Mutating a minibinder against a bacterial DNA starvation/stationary phase protection protein

Target sequence: MSVAEAPAPSAVQDTETAAELQPTLVELIALSLMAKQAHWNVTGPFFRPLHQHFDEIADAARGWADDVAERLEAIGVAADGRAPTVVTTSGLSPMPEGKLDGPTAVSLVTDRMAEIAHRVRHRVRQLDDSDLLSQDVLIEVARGLEKHLWMLREQLTRP

Starting binder, 63 residues: NEREEYERNLKQAKKSAKFQEKKIKKLKEEGDEDSEILIVILEGIKEFIEEYIKELEKKLAAQ

Structure prediction before any mutation:
Amino acid sequence: MSVAEAPAPSAVQDTETAAELQPTLVELIALSLMAKQAHWNVTGPFFRPLHQHFDEIADAARGWADDVAERLEAIGVAADGRAPTVVTTSGLSPMPEGKLDGPTAVSLVTDRMAEIAHRVRHRVRQLDDSDLLSQDVLIEVARGLEKHLWMLREQLTRP
Amino acid sequence: NEREEYERNLKQAKKSAKFQEKKIKKLKEEGDEDSEILIVILEGIKEFIEEYIKELEKKLAAQ
Repeated sequence: MSVAEAPAPSAVQDTETAAELQPTLVELIALSLMAKQAHWNVTGPFFRPLHQHFDEIADAARGWADDVAERLEAIGVAADGRAPTVVTTSGLSPMPEGKLDGPTAVSLVTDRMAEIAHRVRHRVRQLDDSDLLSQDVLIEVARGLEKHLWMLREQLTRP
Repeated sequence: NEREEYERNLKQAKKSAKFQEKKIKKLKEEGDEDSEILIVILEGIKEFIEEYIKELEKKLAAQ
């Protein structure tokens, strides 16, 4: 490959795709930690189902993060999931310290999940005319986030 | 003690409700069709949190 030439179309597309995947990776890693925090500290109303469900969310977020990271690697971009990167670039409000009653824990987790879901839907649209395989990964993330959001809402409305 | 727990829970619930209300308003102002499902979900949770706040206030008033 010669120096000083414009990057090939696929290299430009990979750079644009990475700009959507990398923030998603960081946000999903952050979510997995926040869901674990809620899992450990939830108390009071709805404890048993929420304790279990927050752990399921943490596991799902870890799985989605792995999918996104491996898609980055597949297009030739090194994934950056290091703790300092997650802390400085996720743009998500930190979970509070200490114990959380059930309704508050749901409110905090759903707020962060909804923010991520909203951002990911925008990124899906950014990929409409480019890397459809990466778009498919992000669509799966968005669908999973919305499913869990719906499930958390339903848990609160159960008597 | 029990009173201190109710006060802490009420403070946290009110703070989270305000934050969630702000997020719902921002999503509505953006007018993005893709946000409609998020708004419906968040409004349902907000309604529950508001009822929970009232319950905590009643418990504190009974102390």

The site is a mostly helical face of the target, including Ser107, His118, Arg121 and Arg153, with loop residues such as Asp101 alongside. The binder lays two helices across it. Any residue numbered above 63 here is the target's, and all mutations are in the binder. The structures and binding effects come from modelling, so please don't take them for experimental results.

Round 1 pairs D32Q with I41A. As a result, predicted affinity falls sharply from that of the starting design. Asp32, in the binder's loop, forms a salt bridge with the target's Arg125 that neutral glutamine cannot keep. Ile41, on the second helix, rests against Leu149, Trp150 and Arg153, which alanine can hardly reach. Either loss could be responsible.

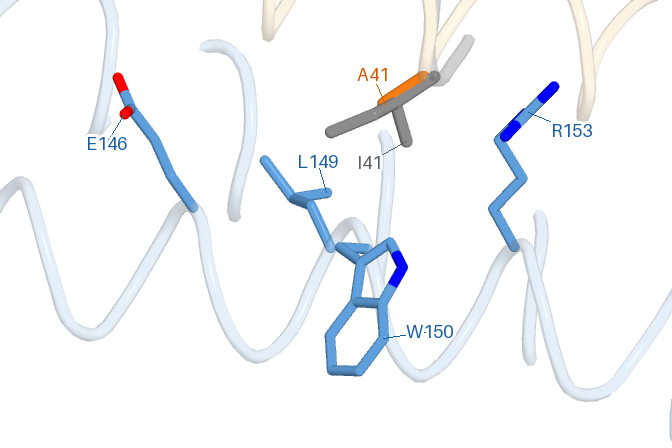
I41A near Leu149, Trp150 and Arg153, with the old side chain gray, the new one orange and target residues blue. In every panel, a dashed line is a polar contact in that particular model; some don't hold up in repeat predictions, and the text doesn't count them.

Round 2 tries E30N and D34S, and owing to these the modelled complex weakens. Glu30, on the first helix, hydrogen bonds to the target's His118, while the shorter asparagine only grazes it. Ser34 still touches Arg121 but lacks the aspartate's salt bridges to Arg121 and Arg125.

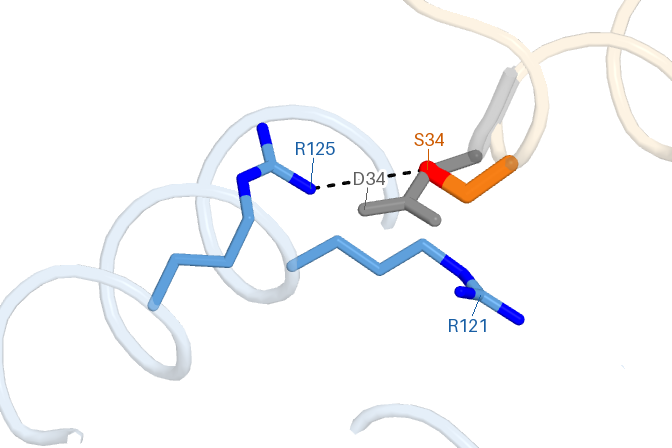
D34S with the target's Arg121 and Arg125.

In round 3, the I49T mutation boosts predicted affinity for the target. Ile49, on the second helix, lies against Pro103 and Ser107. Threonine trades that packing for a hydrogen bond to Ser107, so a hydroxyl seems to suit this polar spot. The binder's Asn9 also gains hydrogen bonds to Thr104 and the Asp101 backbone, although a few contacts elsewhere disappear. The I49T variant becomes the best design so far.

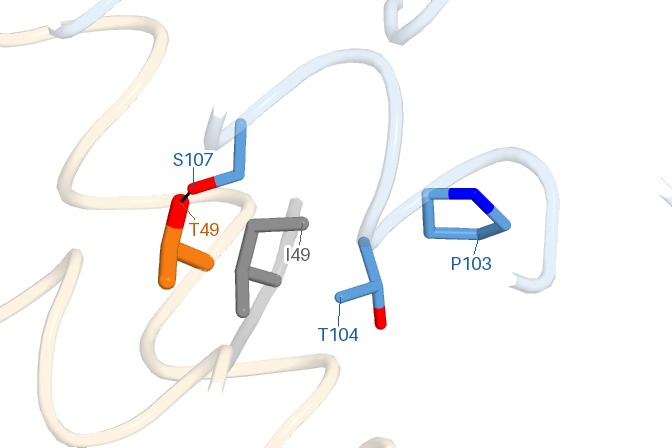
I49T with the target's Pro103, Thr104 and Ser107.

Round 4 adds N9H and L42F, and the computed interaction with the target suffers badly. On the first helix, His9 loses the asparagine's hydrogen bond to Thr104 but gains others to Asp101 and the Lys99 backbone. Phe42 sits on Ala114, as leucine does. The binder's Ile41 loses Trp150 and its Lys23 loses His118, so perhaps the larger side chains shift the helices. Both mutations are dropped.

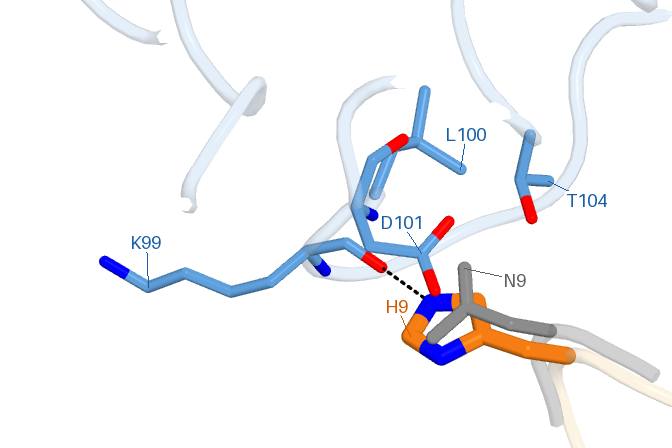
N9H among the target's Lys99, Leu100, Asp101 and Thr104.

Round 5 combines E5T with E30Y, and modelled engagement of the target wanes. Position 5 has no lasting contact either way. Tyr30 gives up the hydrogen bond to His118 and merely brushes His122, which makes it the likelier cause.

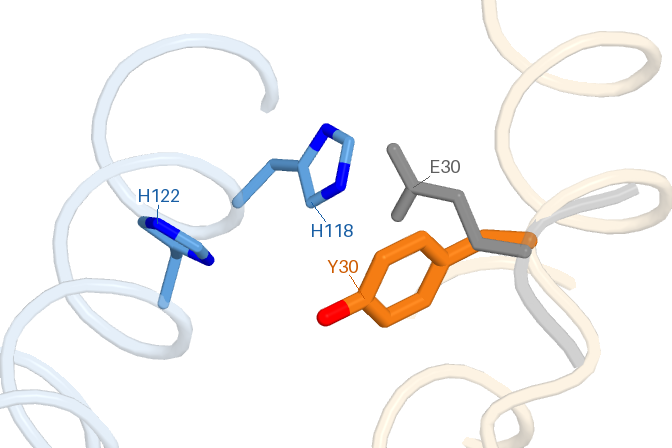
E30Y with the target's His118 and His122.

Round 6 is L38V, which probably leaves the binder holding the target about as tightly in the model. Leu38, on the second helix, covers Ala114 and His118, whereas valine leans on Glu146 instead. The new contact may offset the lost ones, but with no gain, leucine stays.

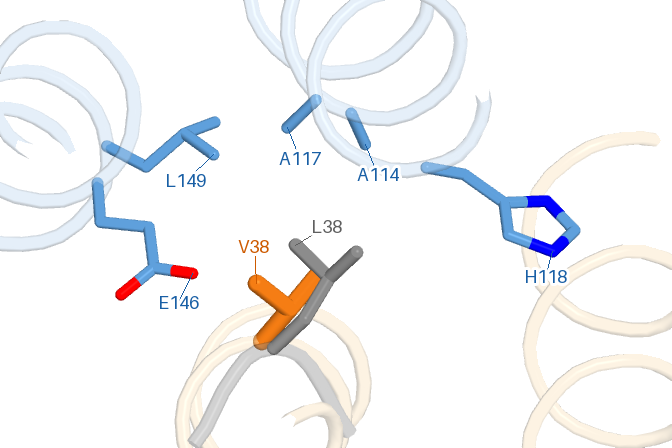
L38V near the target's Ala114, His118 and Glu146.

Round 7 makes L56V, and predicted affinity holds. Leu56, late in the second helix, only skims Asp101, and valine makes no lasting contact, so there seems little to lose here. The mutation is not kept.

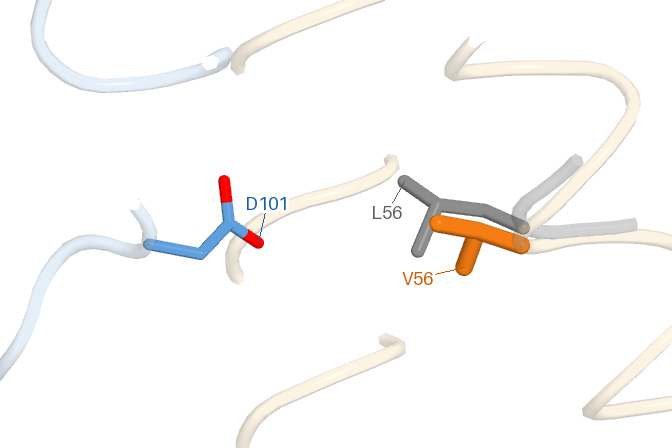
L56V with the target's Asp101.

Round 8 is E30L alone, and owing to it the computed complex weakens. Leucine cannot hydrogen bond to His118 and scarcely meets it. All three replacements for Glu30 so far lose that bond, and this single mutation is the best evidence that it matters.

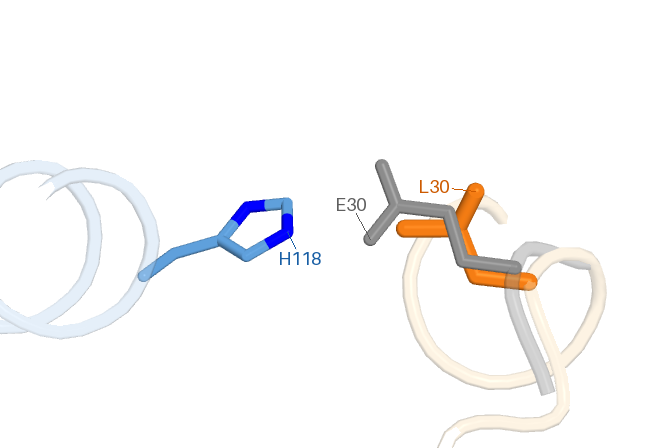
E30L with the target's His118.

In round 9, the I45V and E51F mutations together raise predicted affinity. Both are on the second helix. Val45 keeps the isoleucine's contacts with Thr110, Arg153 and Leu156 using a smaller side chain. Phe51 lies against Arg158, which glutamate hardly reaches, and the binder's Gln20 gains packing on Asp111. This round cannot divide the credit, and both mutations join I49T in the best design so far.

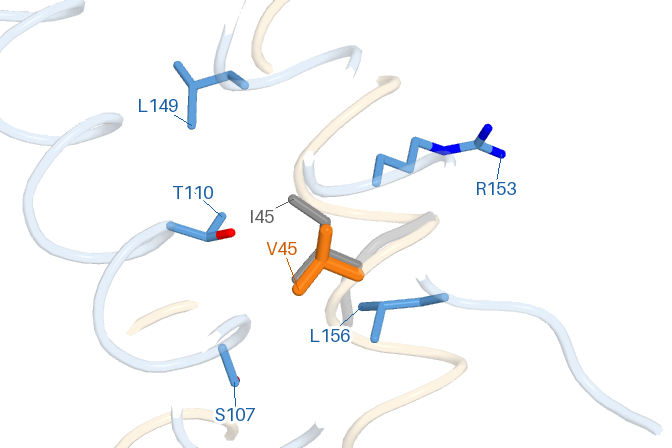
I45V near the target's Thr110, Arg153 and Leu156.

Round 10 brings F48Q and T49Y, and the predicted interaction suffers severely. Beforehand, Phe48 nestles against Pro103, Leu156 and Arg158, and Thr49 bonds to Ser107. The variant cannot be placed on the target with confidence, so its contacts are unknown. Losing a hydrophobic ring and forcing tyrosine into a small space are both plausible causes.

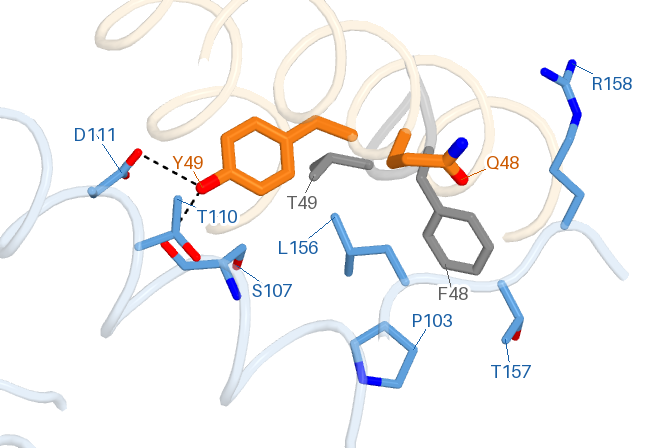
F48Q and T49Y near the target's Pro103, Ser107, Leu156 and Arg158.

With Q20M and F51Y in round 11, modelled engagement of the target declines. Gln20, on the first helix, hydrogen bonds to Ser107 and Asp111, but methionine makes only glancing contact, and the bond from Thr49 to Ser107 goes too. Tyr51 keeps Arg158 and adds Pro159. The broken polar network looks the likelier explanation, though neither mutation is tested alone.

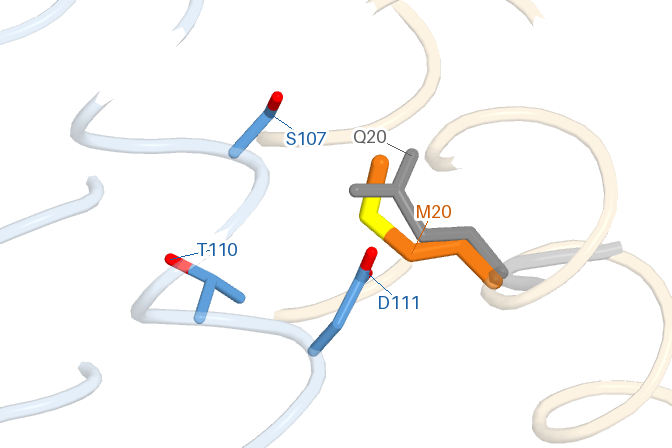
Q20M with the target's Ser107, Thr110 and Asp111.

Round 12 tries K23L and Y52G, which probably leave predicted binding about as tight. Lys23 has a salt bridge to Glu115 and a hydrogen bond to His118, while leucine simply rests on Ala114. Gly52 loses the tyrosine's bond to Asp101 and most of its contact with Pro103. New first-helix contacts with Lys99 and Glu115 may compensate, but the contacts don't really explain this tolerance. Neither mutation is kept.

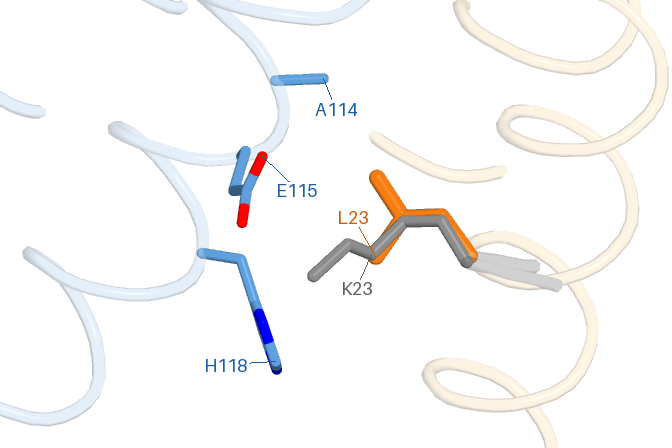
K23L with the target's Ala114, Glu115 and His118.

Round 13 is D34E, and as a result computed affinity stays about level. The longer acid, near the start of the second helix, still touches Arg121 but moves its salt bridge from there to Arg125. That looks like an even trade, and Asp34 stays.

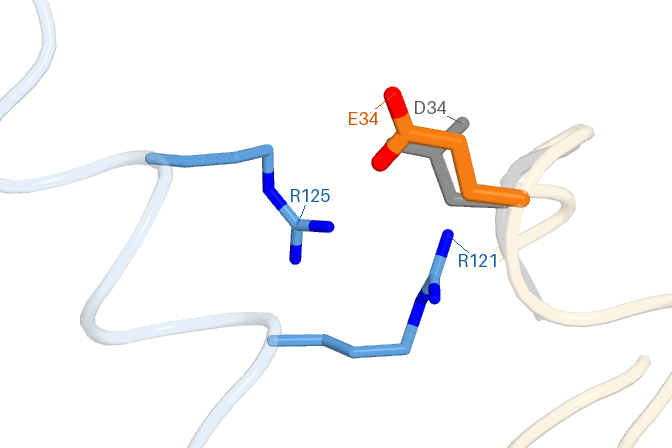
D34E with the target's Arg121 and Arg125.

Round 14 pairs L42M with F48M, and the modelled complex weakens. Met42 retains Ala114, but Met48 keeps only Leu156, losing Pro103 and Arg158. The binder's Ser16 and Gln20 also lose their bonds to Ser107. A flexible chain may fill this patch less well than a ring, although L42M could contribute.

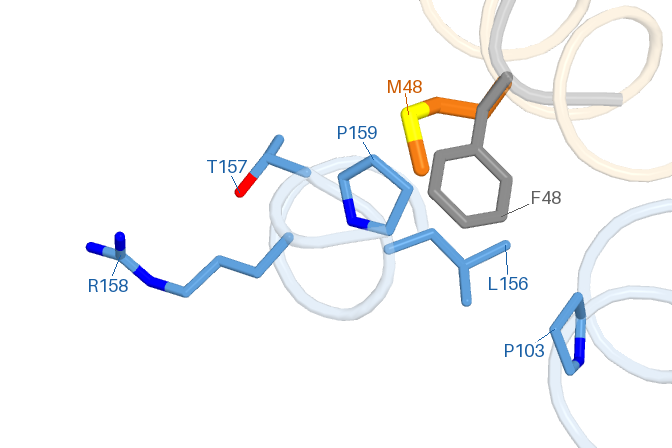
F48M near the target's Pro103, Leu156 and Arg158.

In round 15, the F51E mutation spares predicted affinity. Restoring glutamate removes the packing on Arg158 at no clear cost, which suggests that I45V supplies most of the gain in round 9, perhaps through a better fit. Phe51 remains in the best design so far.

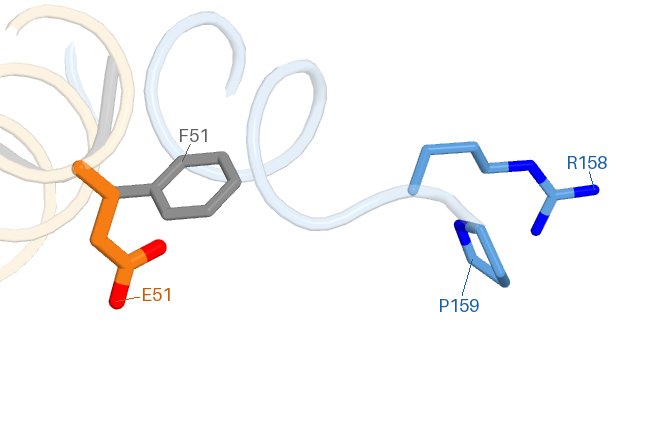
F51E with the target's Arg158 and Pro159.

Round 16 combines D34Y and L56R, and the computed interaction is essentially unaffected. Tyr34 lies against Arg121 without the salt bridge, while Arg56 forms a new one with Asp101. The two may cancel, or the charge at 34 may matter little. Neither is carried forward.

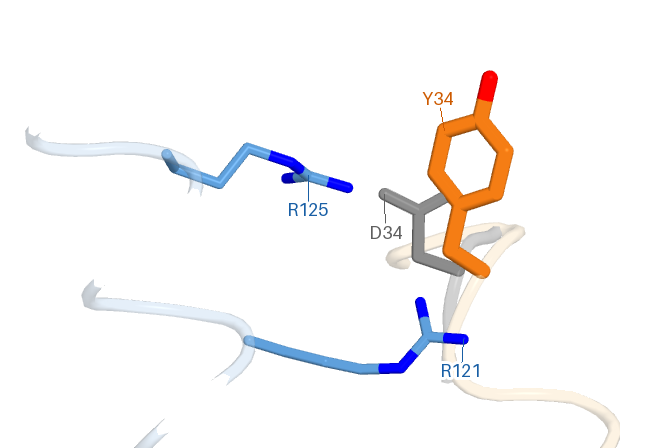
D34Y with the target's Arg121 and Arg125.

The best design overall carries I45V, I49T and E51F. It is predicted to bind far better than the start, with a confidently modelled interface.

Final binder: NEREEYERNLKQAKKSAKFQEKKIKKLKEEGDEDSEILIVILEGVKEFTEFYIKELEKKLAAQ

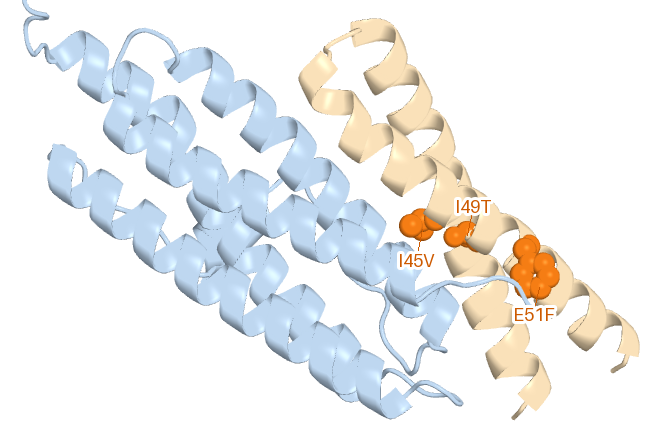
The final complex, with the target pale blue, the binder pale orange and the side chains that differ from the start as orange spheres.

So what does this target want? The predictions favor a glutamate at binder position 30 to bond with His118, a small hydroxyl-bearing residue at 49 for Ser107, and a compact hydrophobe at 45 against Thr110, Arg153 and Leu156. On the weaker evidence of paired mutations, they also favor Gln20 for Ser107 and Asp111, Asp32 for Arg125, Ile41 on the Leu149 and Trp150 patch, Leu42 over Ala114, and Phe48 between Pro103 and Leu156.

Positions 34, 38, 51 and 56 look more forgiving, as do 23 and 52 when changed together. The predictions argue against giving up the hydrogen bonds at 20 and 30, trimming the hydrophobes at 41 and 48, and putting bulky rings at 42 or 49.